Designing a nanobody against a DUF1349 protein

The target is a DUF1349 domain-containing protein from Bdelloidea, the bdelloid rotifers. The site is a surface of beta strands and neighboring loops, where aromatic and aliphatic side chains lie among charged ones.

The target sequence: MCSLTGAERDNGHFYYRSLPGDEKFLVTVNVQGKYNARYDQGGLMLRINEKNWIKCGVEYVDDKVTPLVDGKQFASVVVTVNGWSDWSIVSTDSPDVLKLRVGREKEAIHIEYAEGENGEFKMMRLAYFPVIDEKQSLMVGIMCASPYKDSHGFDVEFEKFNII

The binder is a nanobody, which starts as: ELQLVESGGGLVQAGGSLTVSCAASGRTNGILYMAWSRQAPGKERELVAGIFSGGRTNYADTVKGRFTISRDNAKNTLYLQMNSLKPEDTAMYYCAALVADLEDGGARYEYWGQGTQVTVSG

Backbone model:
């Protein structure tokens, strides 16, 4: 399980605010998790509906099915547009905290991360994310998940979550 | 649910070529990455090659230059073209996929096929 507010869950949580679907914004958060099972994750999610969403943050991955090294924190972005998903992933030094900064300008989403308290932001992904329906709300928020079938969950903390 | 079925394995002489295929069916949206892994008798399963949804590929050092992974998105089929085969390539070859689950806020699931045997003689 992962816990955003201390509540116990089997696989994941999403705490969000709704914005107009075409709104410009900048969202930031600091993520600190005690990751222990494959695919434990915590970060930010932008979601319109089941076929249109972006997830970014820390993901704990091993080398059993991917090109990644044993039991390690990665900076990860999944972009899903009209049901088609794309995955970007980069190694980290498994910092105590990962900082995330995500901004929207029309159809462009800028995704940046920083390793550690004093790390400098680096661009991870520039993504196309079109307005599907200007009248639909966009959910912008923090998320965590522990989806591996043998997982017993993990603790993750989010600090300085802010949407401008 | 996503299902993966491998085919195309068989017996081949050293130096020969073989293509194995993996048909994906069921819930195929949200596939992030597909891969071939192999397991020889008495050995650990190892990654052979993978392909990200955007087309980026990766290969184990032991197969670089000899194996090519590709995916036909219209057919939801993953291929591994194996050239210049060596007896050391003998193994059960497994198809794997990582999928984002939209119901769990984009959580990840992994799926595996049953495998197809490749035997390289000589």
């Amino acid at each position: 399980m992962c816990s955003l507010t201390g509540a116990e869950r089997d696989n994941g949580h999403f705490y969000y605010r709704s914005l107009p679907g075409d709104e410009k914004f900048l969202v930031t958060v600091n993520v600190q998790g005690k990751y222990n099972a494959r695919y434990d994750q915590g970060g930010l999610m932008l979601r319109i509906n089941e076929k249109n969403w972006i997830k970014c943050g820390v993901e704990y991955v091993d080398d059993k099915v991917t090109p990644l090294v044993d039991g390690k924190q990665f900076a990860s972005v999944v972009v899903t547009v009209n049901g088609w998903s794309d995955w970007s992933i980069v190694s980290t030094d498994s910092p105590d905290v990962l900082k995330l900064r995500v901004g929207r300008e029309k159809e462009a989403i800028h995704i940046e991360y920083a390793e550690g308290e004093n790390g400098e932001f680096k661009m991870m992904r520039l993504a196309y994310f079109p307005v599907i329906d200007e009248k639909q709300s966009l959910m912008v928020g923090i998320m965590c998940a522990s989806p591996y079938k043998d997982s017993h969950g993990f603790d993750v903390e989010f600090e300085k979550f802010n949407i401008i | 649910e996503l299902q993966l079925v491998e085919s195309g394995g068989g017996l081949v002489q050293a130096g020969g070529s073989l293509t194995v295929s993996c048909a994906a069916s069921g819930r195929t949206n949200g596939i992030l990455y597909m891969a071939w892994s192999r397991q020889a008798p008495g050995k650990e399963r190892e990654l052979v090659a993978g392909i990200f949804s955007g087309g980026r590929t990766n290969y184990a050092d032991t197969v670089k230059g000899r194996f090519t992974i590709s995916r036909d998105n219209a057919k939801n089929t993953l291929y591994l073209q194996m050239n210049s085969l060596k007896p050391e390539d003998t193994a059960m070859y497994y198809c794997a996929a990582l999928v984002a689950d939209l119901e769990d806020g984009g959580a990840r699931y992994e799926y595996w096929g049953q495998g197809t045997q490749v035997t390289v003689s000589g």

All structures and binding changes here are computational predictions, unconfirmed by measurement. Residues are numbered sequentially along each chain, not by an antibody scheme. Each trial makes a mutation in the working design, the best so far, and only improvements are kept.

What happens with A100Y, in the nanobody's third binding loop, CDR3? Predicted affinity falls. The binder's Ala100 rests against target Trp53, while the tyrosine variant cannot be placed reliably on the target. A large ring may not fit where a methyl group does.

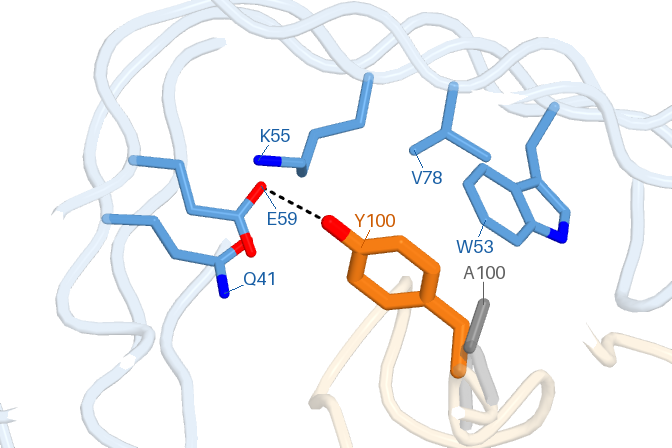
A100Y, with the old side chain in gray, the new one in orange, and target residues including Trp53, Lys55 and Glu59 in blue. These views use one predicted model apiece and draw its polar contacts as dashes; a bond that most other predictions lack is treated as absent in the text.

How does L32F fare in CDR1? It is predicted to bind far worse. The binder's Leu32 nestles against target Val78, Ser85 and Trp87, and no dependable binding arrangement emerges with phenylalanine. Both side chains are hydrophobic, so the ring's size or rigid shape is the likelier problem.

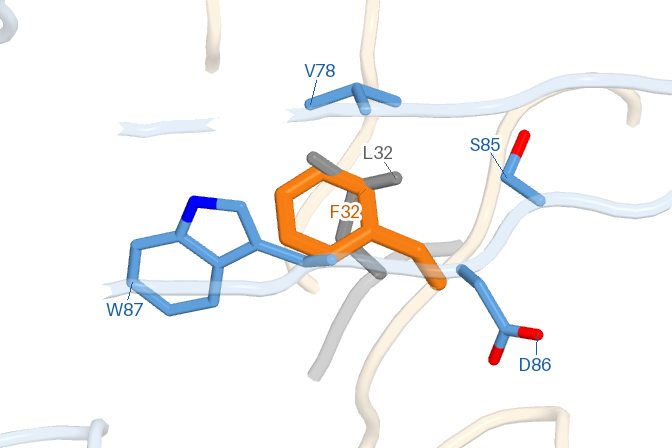
L32F beside target Val78, Ser85, Asp86 and Trp87.

What does L98D do in CDR3? It gives a poorer predicted binder. The nanobody's Leu98 lies against target Tyr39, Val65 and Trp87. The variant's placement is uncertain, but burying a charge among these largely nonpolar side chains would probably be costly.

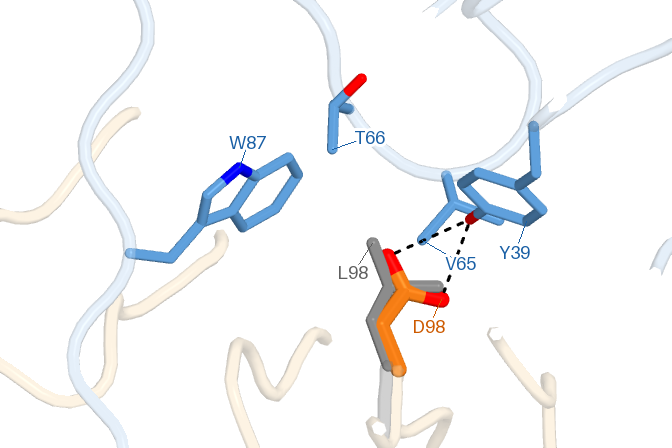
L98D with target Tyr39, Val65, Thr66 and Trp87.

And E110N, further along CDR3? The mutation is computed to be unfavorable. The binder's Glu110 forms a salt bridge with target Arg38 and a hydrogen bond with Tyr39. Asparagine is shorter and neutral, so it cannot keep the salt bridge, which may be why the model finds no convincing complex.

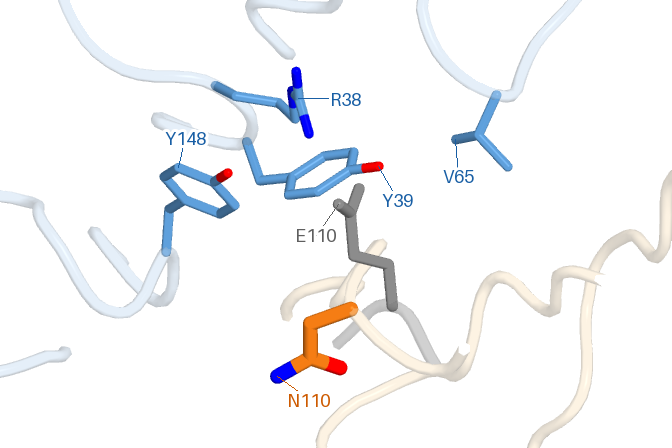
E110N laid onto the earlier design's pose, with target Arg38, Tyr39, Val65 and Tyr148.

What comes of R56W in CDR2? It is predicted to diminish binding. The binder's Arg56 only grazes target Ile89, yet with tryptophan the nanobody has no well-defined position. Little direct contact is at stake, so the stiff, bulky ring may itself be hard to accommodate.

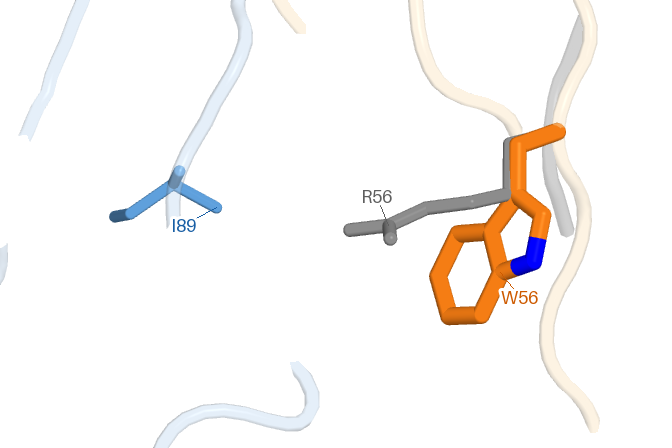
R56W near target Ile89.

What about R56Q at the same position? Predicted affinity rises, and R56Q enters the working design. Glutamine makes no lasting contact with the target, but other contacts change. The binder's Asn29 gains a hydrogen bond to the backbone of target Gly83 and leans on Trp84, while binder Ser53 bonds to the backbone of target Trp87. Binder Tyr33 and Arg108 lose packing against target Pro67 and Glu59, respectively. The benefit seems indirect, perhaps because a smaller, neutral side chain lets the loops settle differently.

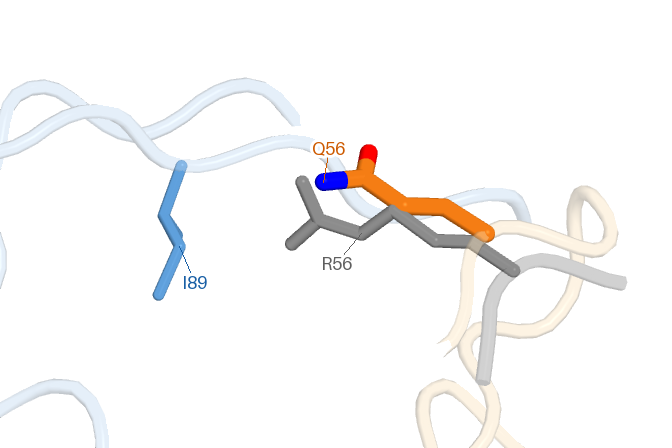
R56Q near target Ile89.

How does CDR3 respond to G105L? The variant is predicted to bind worse. The binder's Gly105 skims target Gln41, Met45 and Trp53, whereas leucine presses against Phe14, Met45 and Arg47. However, the backbone of binder Leu102 loses its hydrogen bond to target Trp53, and that of binder Glu103 loses its bond to target Arg47. Glycine may permit a loop shape worth more than the added packing.

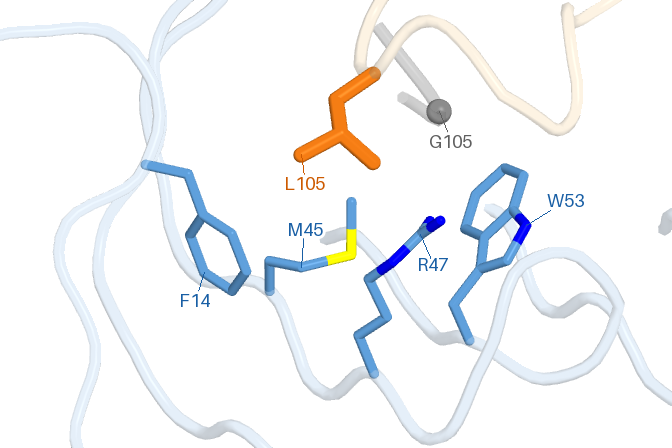
G105L with target Phe14, Met45, Arg47 and Trp53.

What is the effect of S53A in CDR2? Predicted affinity falls. The binder's Ser53 hydrogen bonds to target Asp86 and to the backbone of Ser85 and Trp87, while alanine merely rests against Asp86. The missing hydroxyl, well suited to this strand's polar groups, is the likely cause.

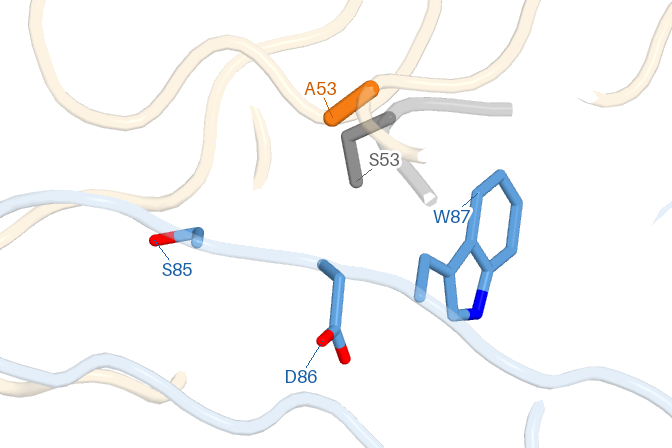
S53A alongside target Ser85, Asp86 and Trp87.

Where does L102W, in CDR3, lead? It makes a far poorer predicted binder. The nanobody's Leu102 touches target Gly83 and bonds through its backbone to Trp53. Tryptophan instead lies against target Arg47, Glu50 and Trp53, and the whole nanobody shifts. Some new packing appears, but binder Asn29 loses its bond to target Gly83 and its contact with Trp84, and binder Phe52 leaves target Ile89. Making room for the ring apparently disturbs the other loops.

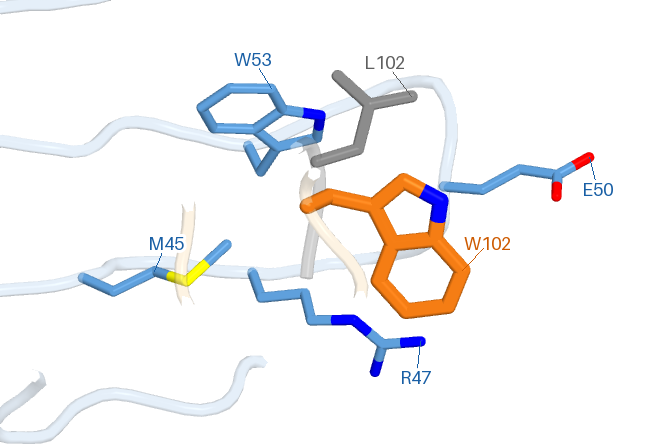
L102W with target Met45, Arg47, Glu50 and Trp53, the old binder laid onto the new pose.

What does L32V do in CDR1? It is computed to be unfavorable. The binder's Leu32 touches target Val78 and Trp87, while the shorter valine meets Ser85 and Trp87. Binder Ala100 gains contact with target Trp53, but binder Leu102 loses its backbone bond there and Arg108 parts from target Pro147. Valine's branching next to the backbone may be an awkward fit.

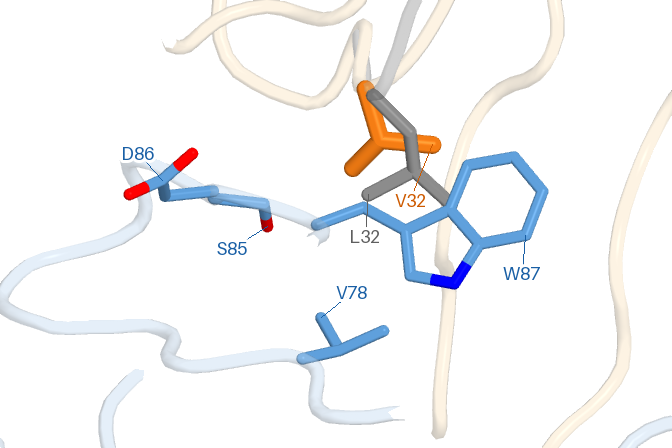
L32V among target Val78, Ser85, Asp86 and Trp87.

And L32D? Predicted affinity is about unchanged, so leucine stays. Like valine, aspartate trades target Val78 for Ser85 and keeps Trp87. Binder Ser53 and Leu102 lose hydrogen bonds, while Ala100 and Arg108 gain packing. The contacts do not clearly explain this tolerance. Aspartate is compact and branches where leucine does, so shape may matter more here than hydrophobicity.

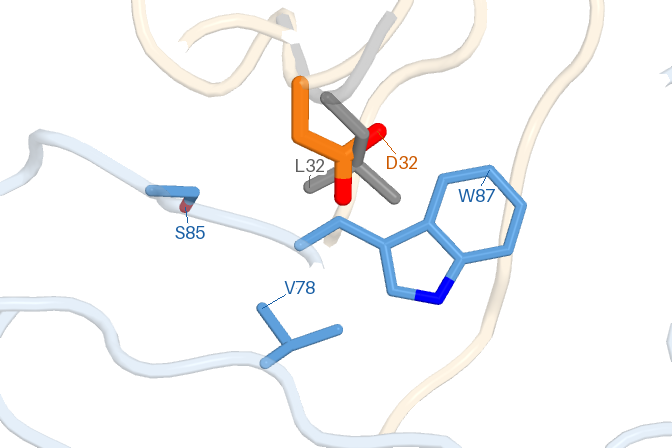
L32D with target Val78, Ser85 and Trp87.

How does the neighboring Y33P fare? It is predicted to bind far worse. The binder's Tyr33 lies across target Val65, Thr66 and Trp87, and the proline variant yields no trustworthy complex. Proline both removes the aromatic ring and constrains the backbone, and either could be responsible.

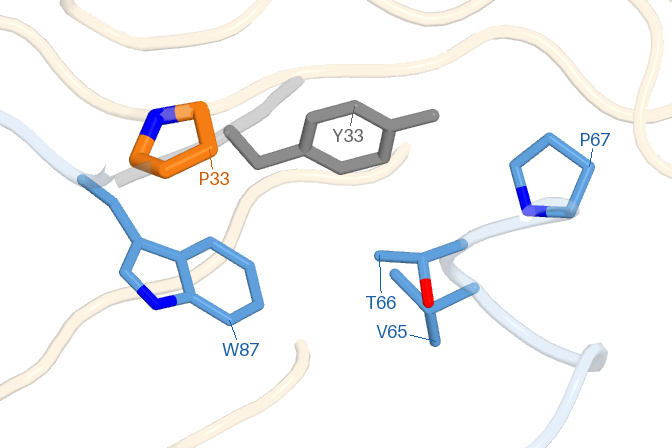
Y33P laid onto the earlier design's pose, with target Val65, Thr66, Pro67 and Trp87.

What follows from D104M in CDR3? It is predicted to diminish binding. The binder's Asp104 only brushes target Met45 and Arg47, and methionine adds just a faint touch on Phe14. These contacts do not explain the decline.

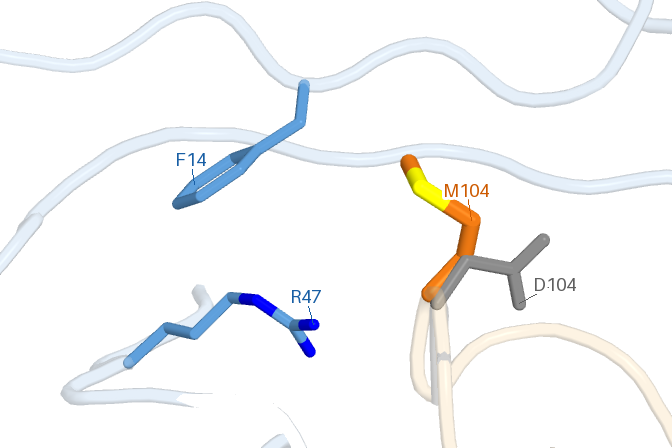
D104M near target Phe14 and Arg47.

What about A35K, at the end of CDR1? Predicted affinity falls sharply. The binder's Ala35 just reaches target Val65, whereas lysine hydrogen bonds to the backbone of target Lys64. Binder Leu102 loses its backbone bond to target Trp53 as binder Ala100 moves against that residue. Despite its new bond, the long, charged side chain may crowd the interface.

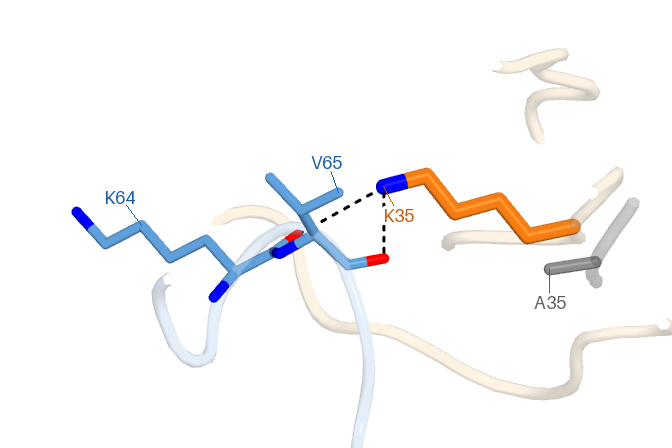
A35K beside target Lys64 and Val65.

What does G30S bring to CDR1? It is predicted to boost binding and joins the working design. The binder's Gly30 lightly touches target Gly83 and Ser85, and serine only brushes Ser85. Binder Ser53 even loses its hydrogen bond to target Asp86, so the contacts do not account for the gain. Replacing flexible glycine may steady the loop.

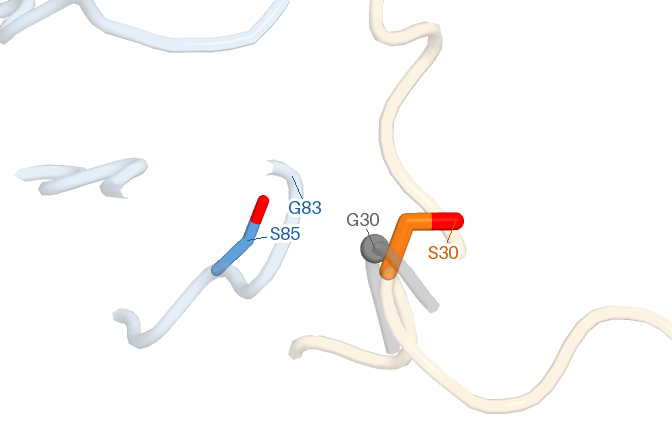
G30S near target Gly83 and Ser85.

How does S30L compare at the same spot? It is a better predicted binder still, and leucine replaces serine in the working design. Leucine itself makes only glancing contact with target Gly83 and Ser85. Elsewhere, binder Leu32 regains target Ser85, while binder Leu102 meets target Glu50 and takes over from binder Glu103 in making a backbone bond to target Arg47. Since polar and nonpolar replacements for glycine both help, an effect on loop shape is plausible.

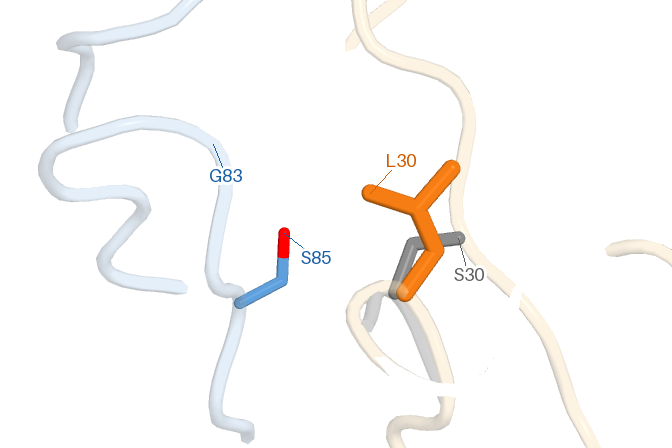
S30L near target Gly83 and Ser85.

What happens with D101Y in CDR3? It is computed to be strongly unfavorable. The binder's Asp101 hardly meets target Trp53, while the tyrosine's backbone bonds to target Lys55. Binder Leu102 gains packing but loses its backbone bond to target Arg47, and binder Phe52 and Asn58 both lose their hold on target Val65. These losses, reaching into CDR2, probably outweigh the local gains.

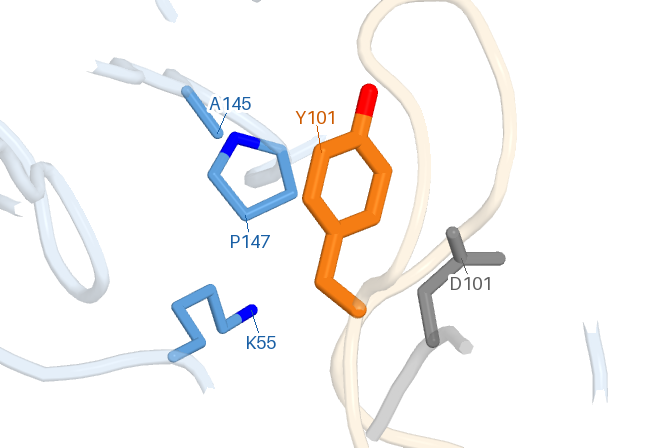
D101Y with target Lys55, Ala145 and Pro147, the old binder laid onto the new pose.

How does F52L do in CDR2? It is predicted to bind about equally well, so phenylalanine stays. The binder's Phe52 covers target Val65, Trp87 and Ile89, and leucine keeps Trp87 and Ile89 while exchanging Val65 for Ser88. Hydrophobic bulk appears sufficient here, with or without a ring.

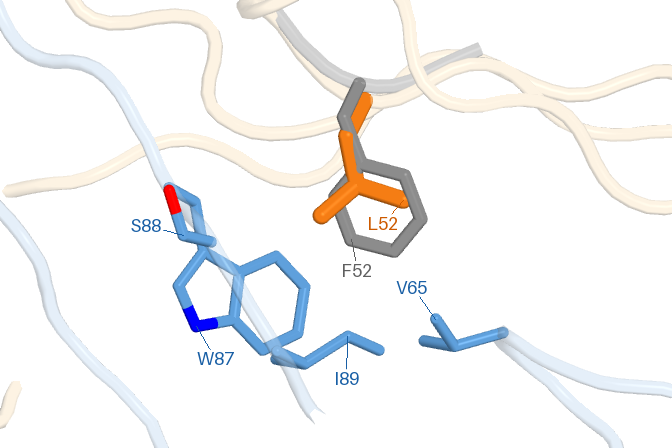
F52L with target Val65, Trp87, Ser88 and Ile89.

The best design overall carries G30L/R56Q. It is predicted to bind far better than the starting nanobody, and its interface is modelled with confidence.

Its sequence: ELQLVESGGGLVQAGGSLTVSCAASGRTNLILYMAWSRQAPGKERELVAGIFSGGQTNYADTVKGRFTISRDNAKNTLYLQMNSLKPEDTAMYYCAALVADLEDGGARYEYWGQGTQVTVSG

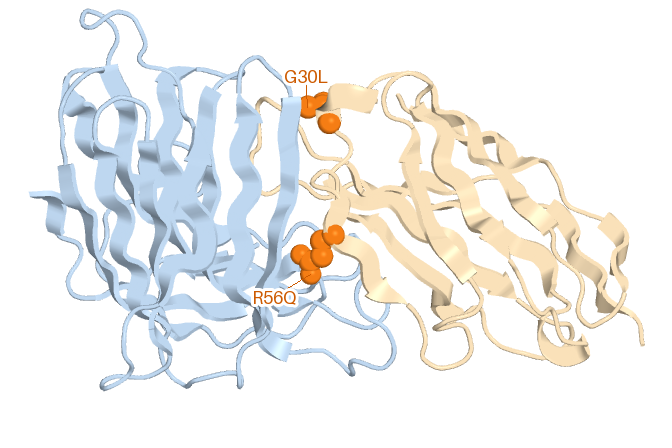
The whole final complex, with the target in pale blue, the binder in pale orange and the G30L/R56Q side chains as orange spheres.

The predictions favor a binder that surrounds target Trp87 and the nearby nonpolar surface, here using Leu32, Tyr33, Phe52 and Leu98. Binder position 32 accepts leucine or aspartate, but not phenylalanine or valine, and position 52 accepts phenylalanine or leucine. Around this patch they favor specific polar partners: a hydroxyl at binder position 53 for the backbone of target Trp87, and glutamate at 110 for target Arg38 and Tyr39. The final model also pairs binder Arg108 with target Glu59 and bonds binder Asn29 and Asn58 to the target's backbone, though no trial tests those positions.

At the binder's rim, the predictions prefer leucine at 30 and glutamine at 56, even though neither makes much contact. They disfavor large aromatics at 56 and 100 to 102, proline at 33, lysine at 35, aspartate at 98, methionine at 104 and leucine at 105. Against this target, a new contact is seldom predicted to pay when it costs CDR3 its backbone hydrogen bonds to target Arg47 or Trp53.